Designing a nanobody against a Cytophagales 2Fe-2S protein

The target is a Cytophagales protein containing a 2Fe-2S iron-sulfur cluster binding domain. Its sequence, which may cover just one domain, is: MSIHRANITVTVLYEGREHVLRTYTHEYRSLMALIYDKLYVVNFGDCKGIGRCGTCHVRLPEDAEETLLIRSGNEPNTLGKMTGVLPTSRLSCHMPIDERLHALRVEIMQDEEPGLY

The binder is a nanobody, numbered sequentially along its chain, that starts as: QVQLVESGGGLVQPGGSLRLSCAASRSISSSYAVGWYRQAPGKERESVASHPYYSSPKYADSVKGRFTISRDNAKNTVYLQMNSLKPEDTAVYYCTTVSRRTFKTSWGQGTQVTVSS

This is the structural model for those sequences.
């Protein structure tokens, strides 16, 4: 017997704020599709920068479950051509939504600007 | 574990001002963000202000122009200046920090703000 449909919550850190996204297994093709739909669809004009600056590039926490850090397909090649890539970087379009994502917190990696530290 | 202790809450008349303070037990200079949330009776907790470590502060629409978040990294203290207070601002206010490493949020115990004539 395969797994049942499960409710999944992912917290996305974007522009200094937390966005709690709720979904379930099989609703969206990937974490990118979830983020794009929930954060991309706003009631005012859309900025391509939400998805374009790190379109599907996210950073996972340093204590993320090890299997979530495994890159797949052409992901290593794509990340290898990018700037601002970190050891826990993933392309969210290569991250299917399954129970491992429940309660995951991720940072959207766009606008790698010099900051005031 | 960062411990956060809020102070400065109280009873104030509409149109009045309060300054909330939040002392952190560890350095906040490298946190992903510091912030303030509030929760009114019977409502969900909501973000009021967020100060990302490398960009300008963000505010809820309901408090823009009236509230100002600031921080003193040398003293590990976060502030919320609240001006032109309205009865709708009545809530328990919570100081938060978000770890840049794990994205976990640390919460203070909260301080009550009551705006009433």

The target site comprises strand residues L13, Y14, R17, E18, R59 and R105 to E107, and loop residues E15, G16, P61 to D63, Q110 to E113, L116 and Y117. All structures and binding outcomes here are computational estimates, and none has been measured.

Problem 1. What does Y32F+A33V, in the binder's CDR1 loop, do to the starting design?

Solution. The pair is predicted to be harmful and is dropped. It removes a hydroxyl and enlarges a small side chain, but neither design has a reliable placement on the target, so contacts cannot explain the loss.

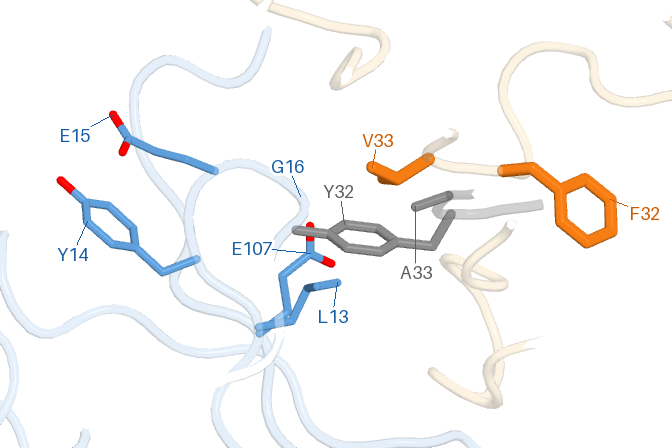
Y32F+A33V near target L13, G16 and E107, with old side chains gray, new ones orange and target residues blue. Only one of the repeated predictions is pictured each time, with dashes for its possible hydrogen bonds; the text counts only contacts that most of the models share.

Problem 2. How does R100F, in CDR3, compare with the start?

Solution. It ranks worse, so R100 stays. An aromatic ring replaces a positive charge, but how either version sits on the target is uncertain, leaving the cause open.

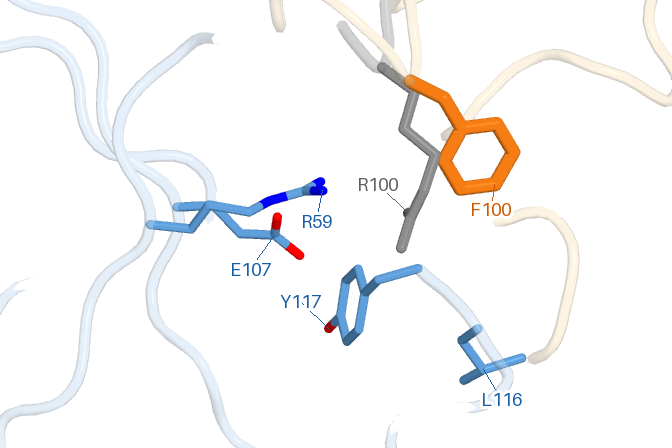
R100F with target R59, E107, L116 and Y117.

Problem 3. What follows from R101K, one position further along CDR3?

Solution. Predicted binding is essentially unchanged, and the change is not kept. Lysine preserves the positive charge, and the binding geometry remains unresolved.

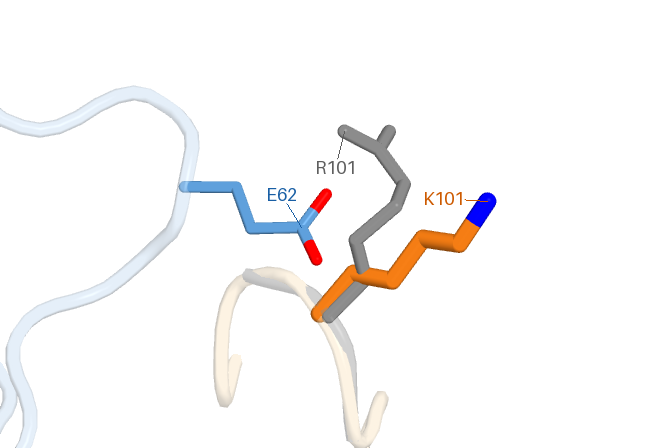
R101K beside target E62.

Problem 4. How does Y54D, in CDR2, fare?

Solution. Predicted binding is reduced, so the start remains the best design so far. Trading a large ring for a short acid might be unwelcome at a site rich in acidic residues, but there is no dependable model of the complex to support that guess.

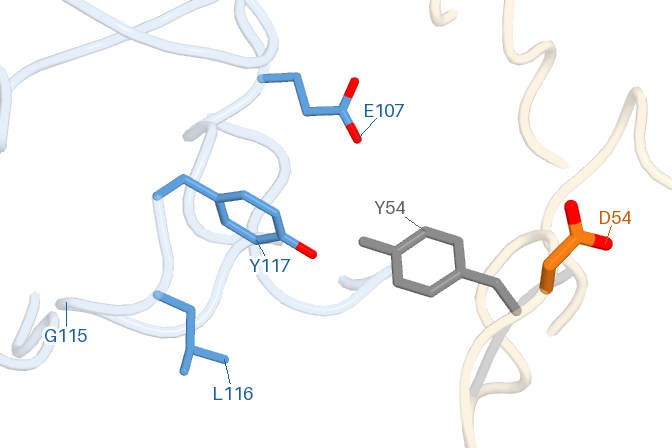
Y54D near target E107, L116 and Y117.

Problem 5. What is the effect of S55R+F103L, which alters CDR2 and CDR3 together?

Solution. It ranks far better and becomes the best design so far. The binder now has a credible placement. Its R55 hydrogen bonds to the backbone of target D111, bringing a positive charge to an acidic loop. Its L103 rests against target P61, R105, V106 and E107, with a backbone hydrogen bond to R105.

Leucine plausibly suits this patch because proline, valine and the carbon stems of charged residues all offer nonpolar surface. Since the two changes arrive together, neither can claim the gain alone.

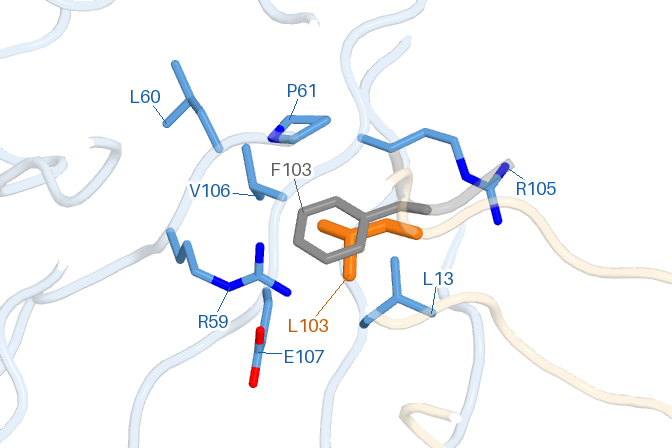
F103L among target P61, R105, V106 and E107.

Problem 6. With that pair in place, what does L103Y do in CDR3?

Solution. It is predicted to be very harmful, and L103 stays. Tyrosine retains leucine's partners, also reaches target L13, R59 and L60, and hydrogen bonds to target R59 and E107. Meanwhile, binder V98 loses touch with target L13. The larger ring may disturb neighboring packing, and a longer set of contacts need not mean a better fit.

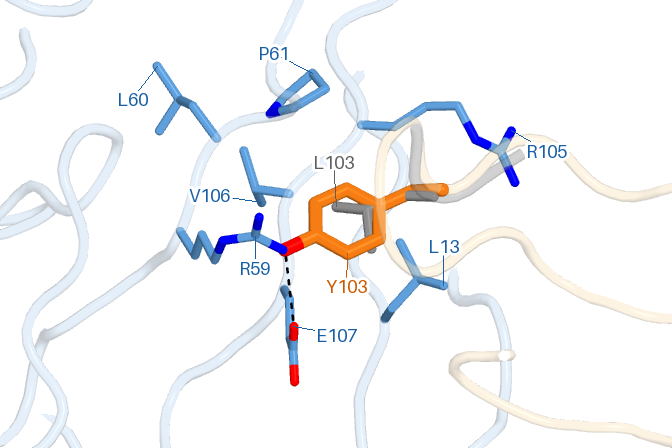
L103Y with target L13, R59, P61, R105 and E107.

Problem 7. What happens when K58G removes a CDR2 side chain?

Solution. The change is predicted to be harmless, but is not adopted. Binder K58 packs against target E15 and forms a salt bridge with it, whereas glycine makes no lasting contact. The backbone hydrogen bond from binder Y59 to target R17 also disappears. These interactions seem to contribute little, perhaps because water competes well for such polar groups.

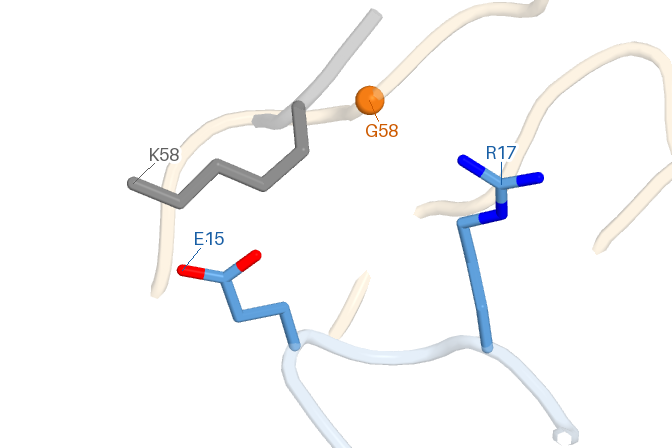
K58G near target E15 and R17.

Problem 8. How does the design respond to L103V in CDR3?

Solution. Predicted binding is sharply reduced, and leucine is retained. With valine, the binder can no longer be placed reliably. Valine is nonpolar too, but it is shorter and branches next to the backbone, so it may fail to cover the patch around target P61 and V106.

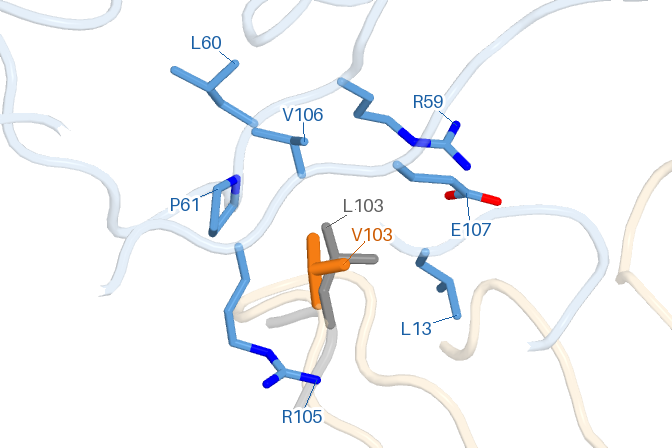
L103V with target P61, R105, V106 and E107.

Problem 9. Where does Y59F, in CDR2, rank?

Solution. It ranks about the same, so Y59 stays. Both residues make a backbone hydrogen bond to target R17, which needs no side-chain hydroxyl. Elsewhere, binder R100 gains a salt bridge with target E107 while binder V98 loses contact with target L13, shifts that may cancel or simply matter little.

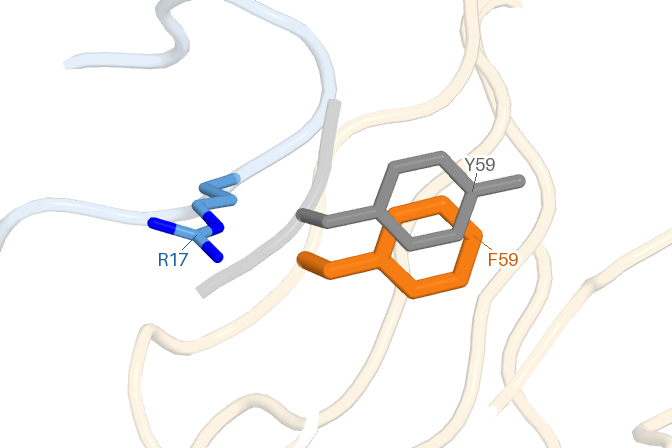
Y59F beside target R17.

Problem 10. What does L103D, which puts an acid into CDR3, bring?

Solution. The variant ranks far worse and is discarded. Leucine's defined packing gives way to an uncertain placement of the binder. Aspartate probably offers too little nonpolar surface for target P61 and V106, and its charge may be repelled by target E107.

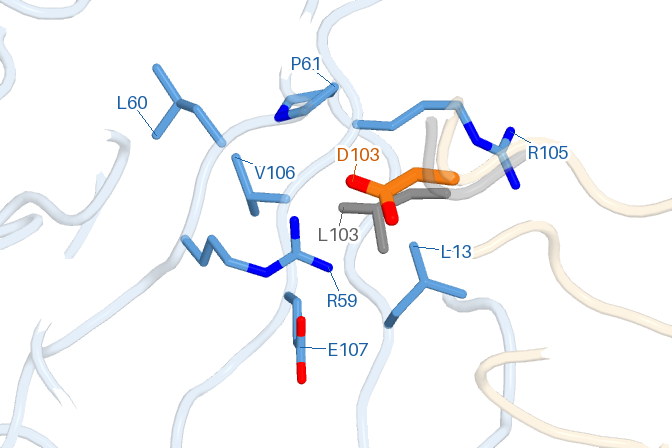
L103D laid onto the earlier design's pose, with target P61, R105, V106 and E107.

Problem 11. What comes of K58Y in CDR2?

Solution. Predicted binding is improved, and Y58 joins the best design so far. Lysine's packing and salt bridge with target E15 are exchanged for packing against target R17. A tyrosine ring can lie along an arginine side chain, which may explain an advantage that glycine does not provide.

Binder R100 also gains a salt bridge with target E107, and binder Y59 loses its backbone hydrogen bond to target R17. That same salt bridge appears with Y59F without a net benefit, so it does not guarantee a gain.

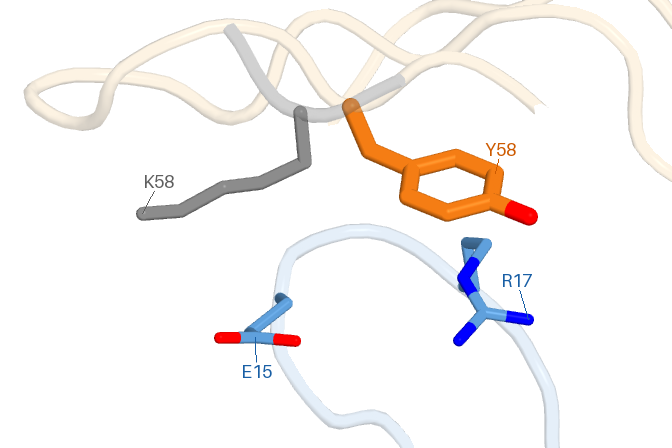
K58Y with target E15 and R17.

Problem 12. How does S30D+V98I, spanning CDR1 and CDR3, perform?

Solution. The pair is predicted to be helpful, and both changes carry forward. Binder V98 only grazes target L13, while isoleucine, one carbon larger, packs against it. Binder position 30 has no stable contact as either serine or aspartate. Fuller nonpolar packing is a reasonable explanation, although the trial does not separate the two changes.

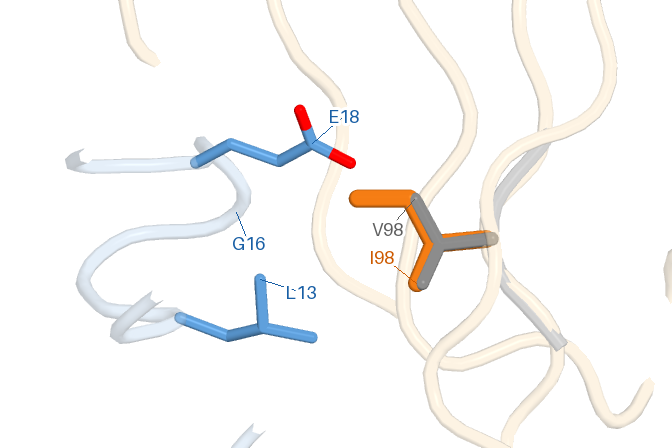
V98I near target L13, G16 and E18.

Problem 13. What results from Y58F+L103I, in CDR2 and CDR3?

Solution. Predicted binding is greatly reduced, and neither change is kept. Lacking the hydroxyl, binder F58 lies against target E15 instead of R17. Binder L103 by now also touches target L13. Isoleucine holds on to target L13, P61 and the backbone hydrogen bond to R105, but its other packing moves from target R105, V106 and E107 to R59 and L60. Either shift could be costly, despite the chemical similarity of the replacements.

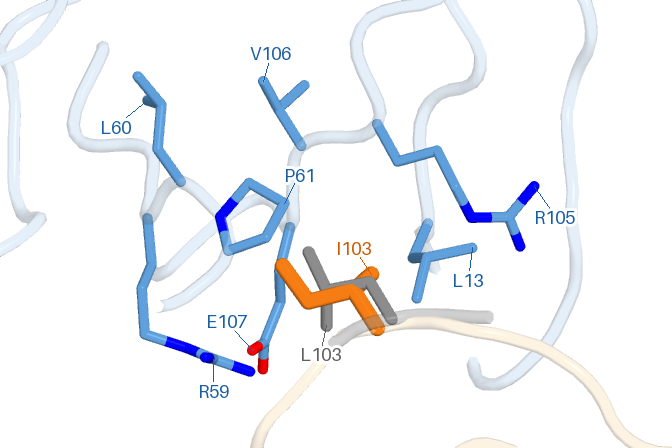
L103I among target L13, R59, L60, P61 and R105.

Problem 14. What if Y58K+L103F restores the starting residues at those two positions?

Solution. The design ranks worse, so Y58 and L103 remain. Binder K58 contacts target E15 in place of R17. Binder F103 keeps leucine's partners and adds target R59 and L60, while binder T102 picks up target D63. Lysine already ranks below tyrosine in trial 11, so phenylalanine's share of the loss is unclear.

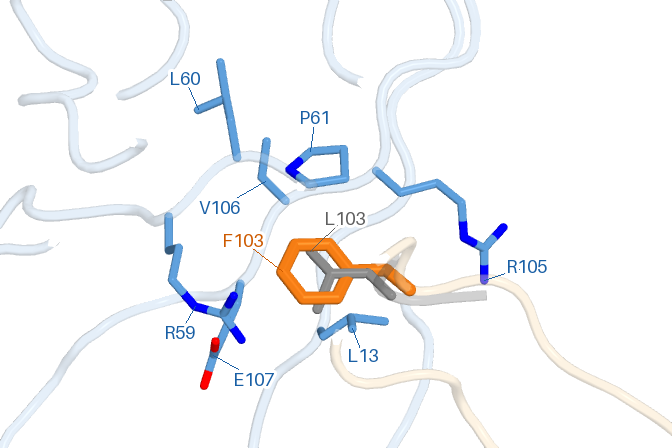
L103F with target R59, L60, P61, R105 and V106.

Problem 15. How does R101M+L103I, entirely within CDR3, turn out?

Solution. It is predicted to be strongly harmful and is set aside. Binder R101 engages target E62 through packing, a salt bridge and a hydrogen bond between their backbones. Uncharged methionine preserves only the packing there and makes a backbone hydrogen bond to target R59. Binder I103 stops packing against target R105, though their hydrogen bond survives.

Both trials containing L103I rank far worse, which suggests that branching next to the backbone fits poorly here, as with valine. Neither isolates that change, however, and the lost salt bridge may also matter.

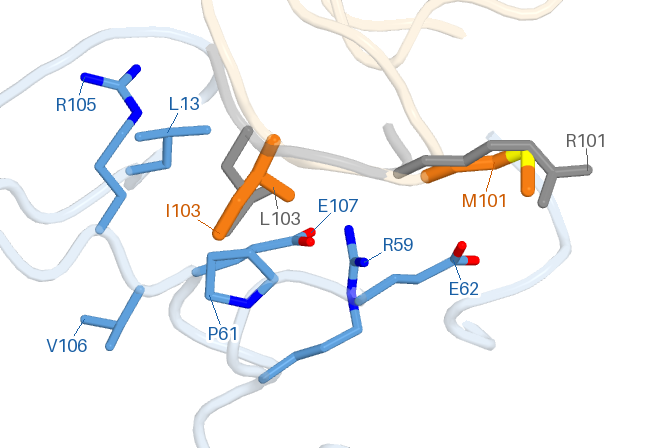
R101M+L103I with target R59, P61, E62 and R105.

Problem 16. What does S31L do in CDR1?

Solution. It ranks better and is kept. Neither serine nor leucine touches the target consistently, so the contacts do not explain the gain. An effect on the loop's shape is one possibility.

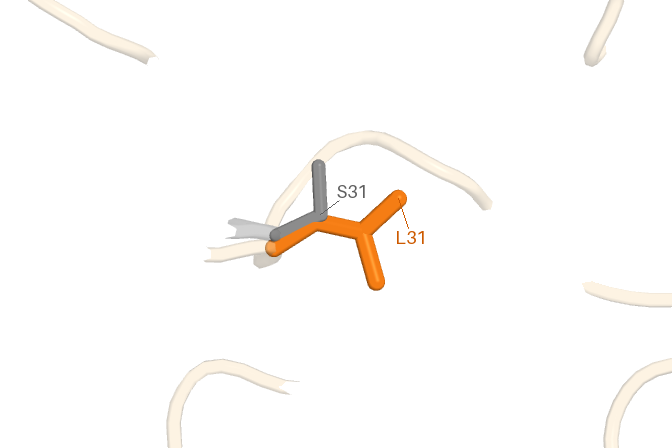
S31L, with no target residue close enough to be drawn.

The best design overall carries S30D+S31L+S55R+K58Y+V98I+F103L. It ranks far better than the start and has a confidently predicted interface. Its sequence is: QVQLVESGGGLVQPGGSLRLSCAASRSISDLYAVGWYRQAPGKERESVASHPYYRSPYYADSVKGRFTISRDNAKNTVYLQMNSLKPEDTAVYYCTTISRRTLKTSWGQGTQVTVSS

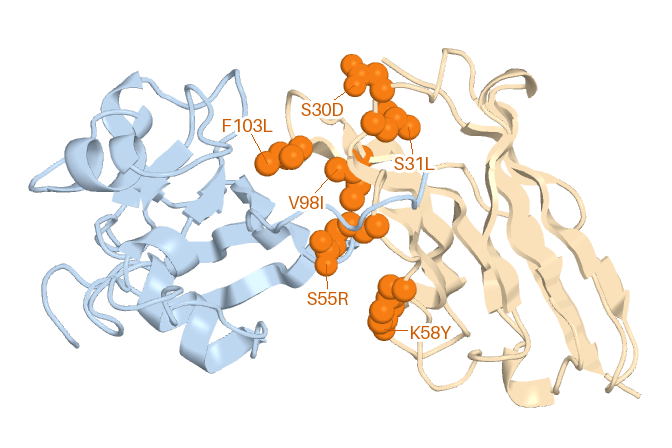
The final complex, with the target pale blue, the binder pale orange and side chains that differ from the start as orange spheres.

Against this target, the predictions most clearly favor a well-fitted nonpolar side chain at binder position 103, where leucine covers target L13, P61 and R105 to E107. Nearby, the favored design has I98 against target L13 and a positive residue, R101, paired with target E62. In CDR2, the predictions prefer tyrosine at 58, which contacts both target E15 and R17 in the final complex. Binder R55 reaches the acidic loop, bonding to the backbone of target D111 and forming a salt bridge with target E113. Support for R55 and I98 comes only from paired changes, while L31 helps for reasons unknown.

Unchanged residues fill out the modelled interface. Binder Y32, A33, S50 and P52 gather around target G16, and binder Y54 meets target Y117. Hydrogen bonds link binder S56 to target E113, binder R100 to target R59, and binder T105 to target E18 and R105.

The predictions argue against bulky tyrosine, short valine or charged aspartate at binder position 103, and less conclusively against isoleucine or phenylalanine. They also disfavor Y32F+A33V, Y54D and R100F, though only the starting design is tested with these. Overall, they appear to reward side chains whose shape matches the target surface more than those that simply add contacts.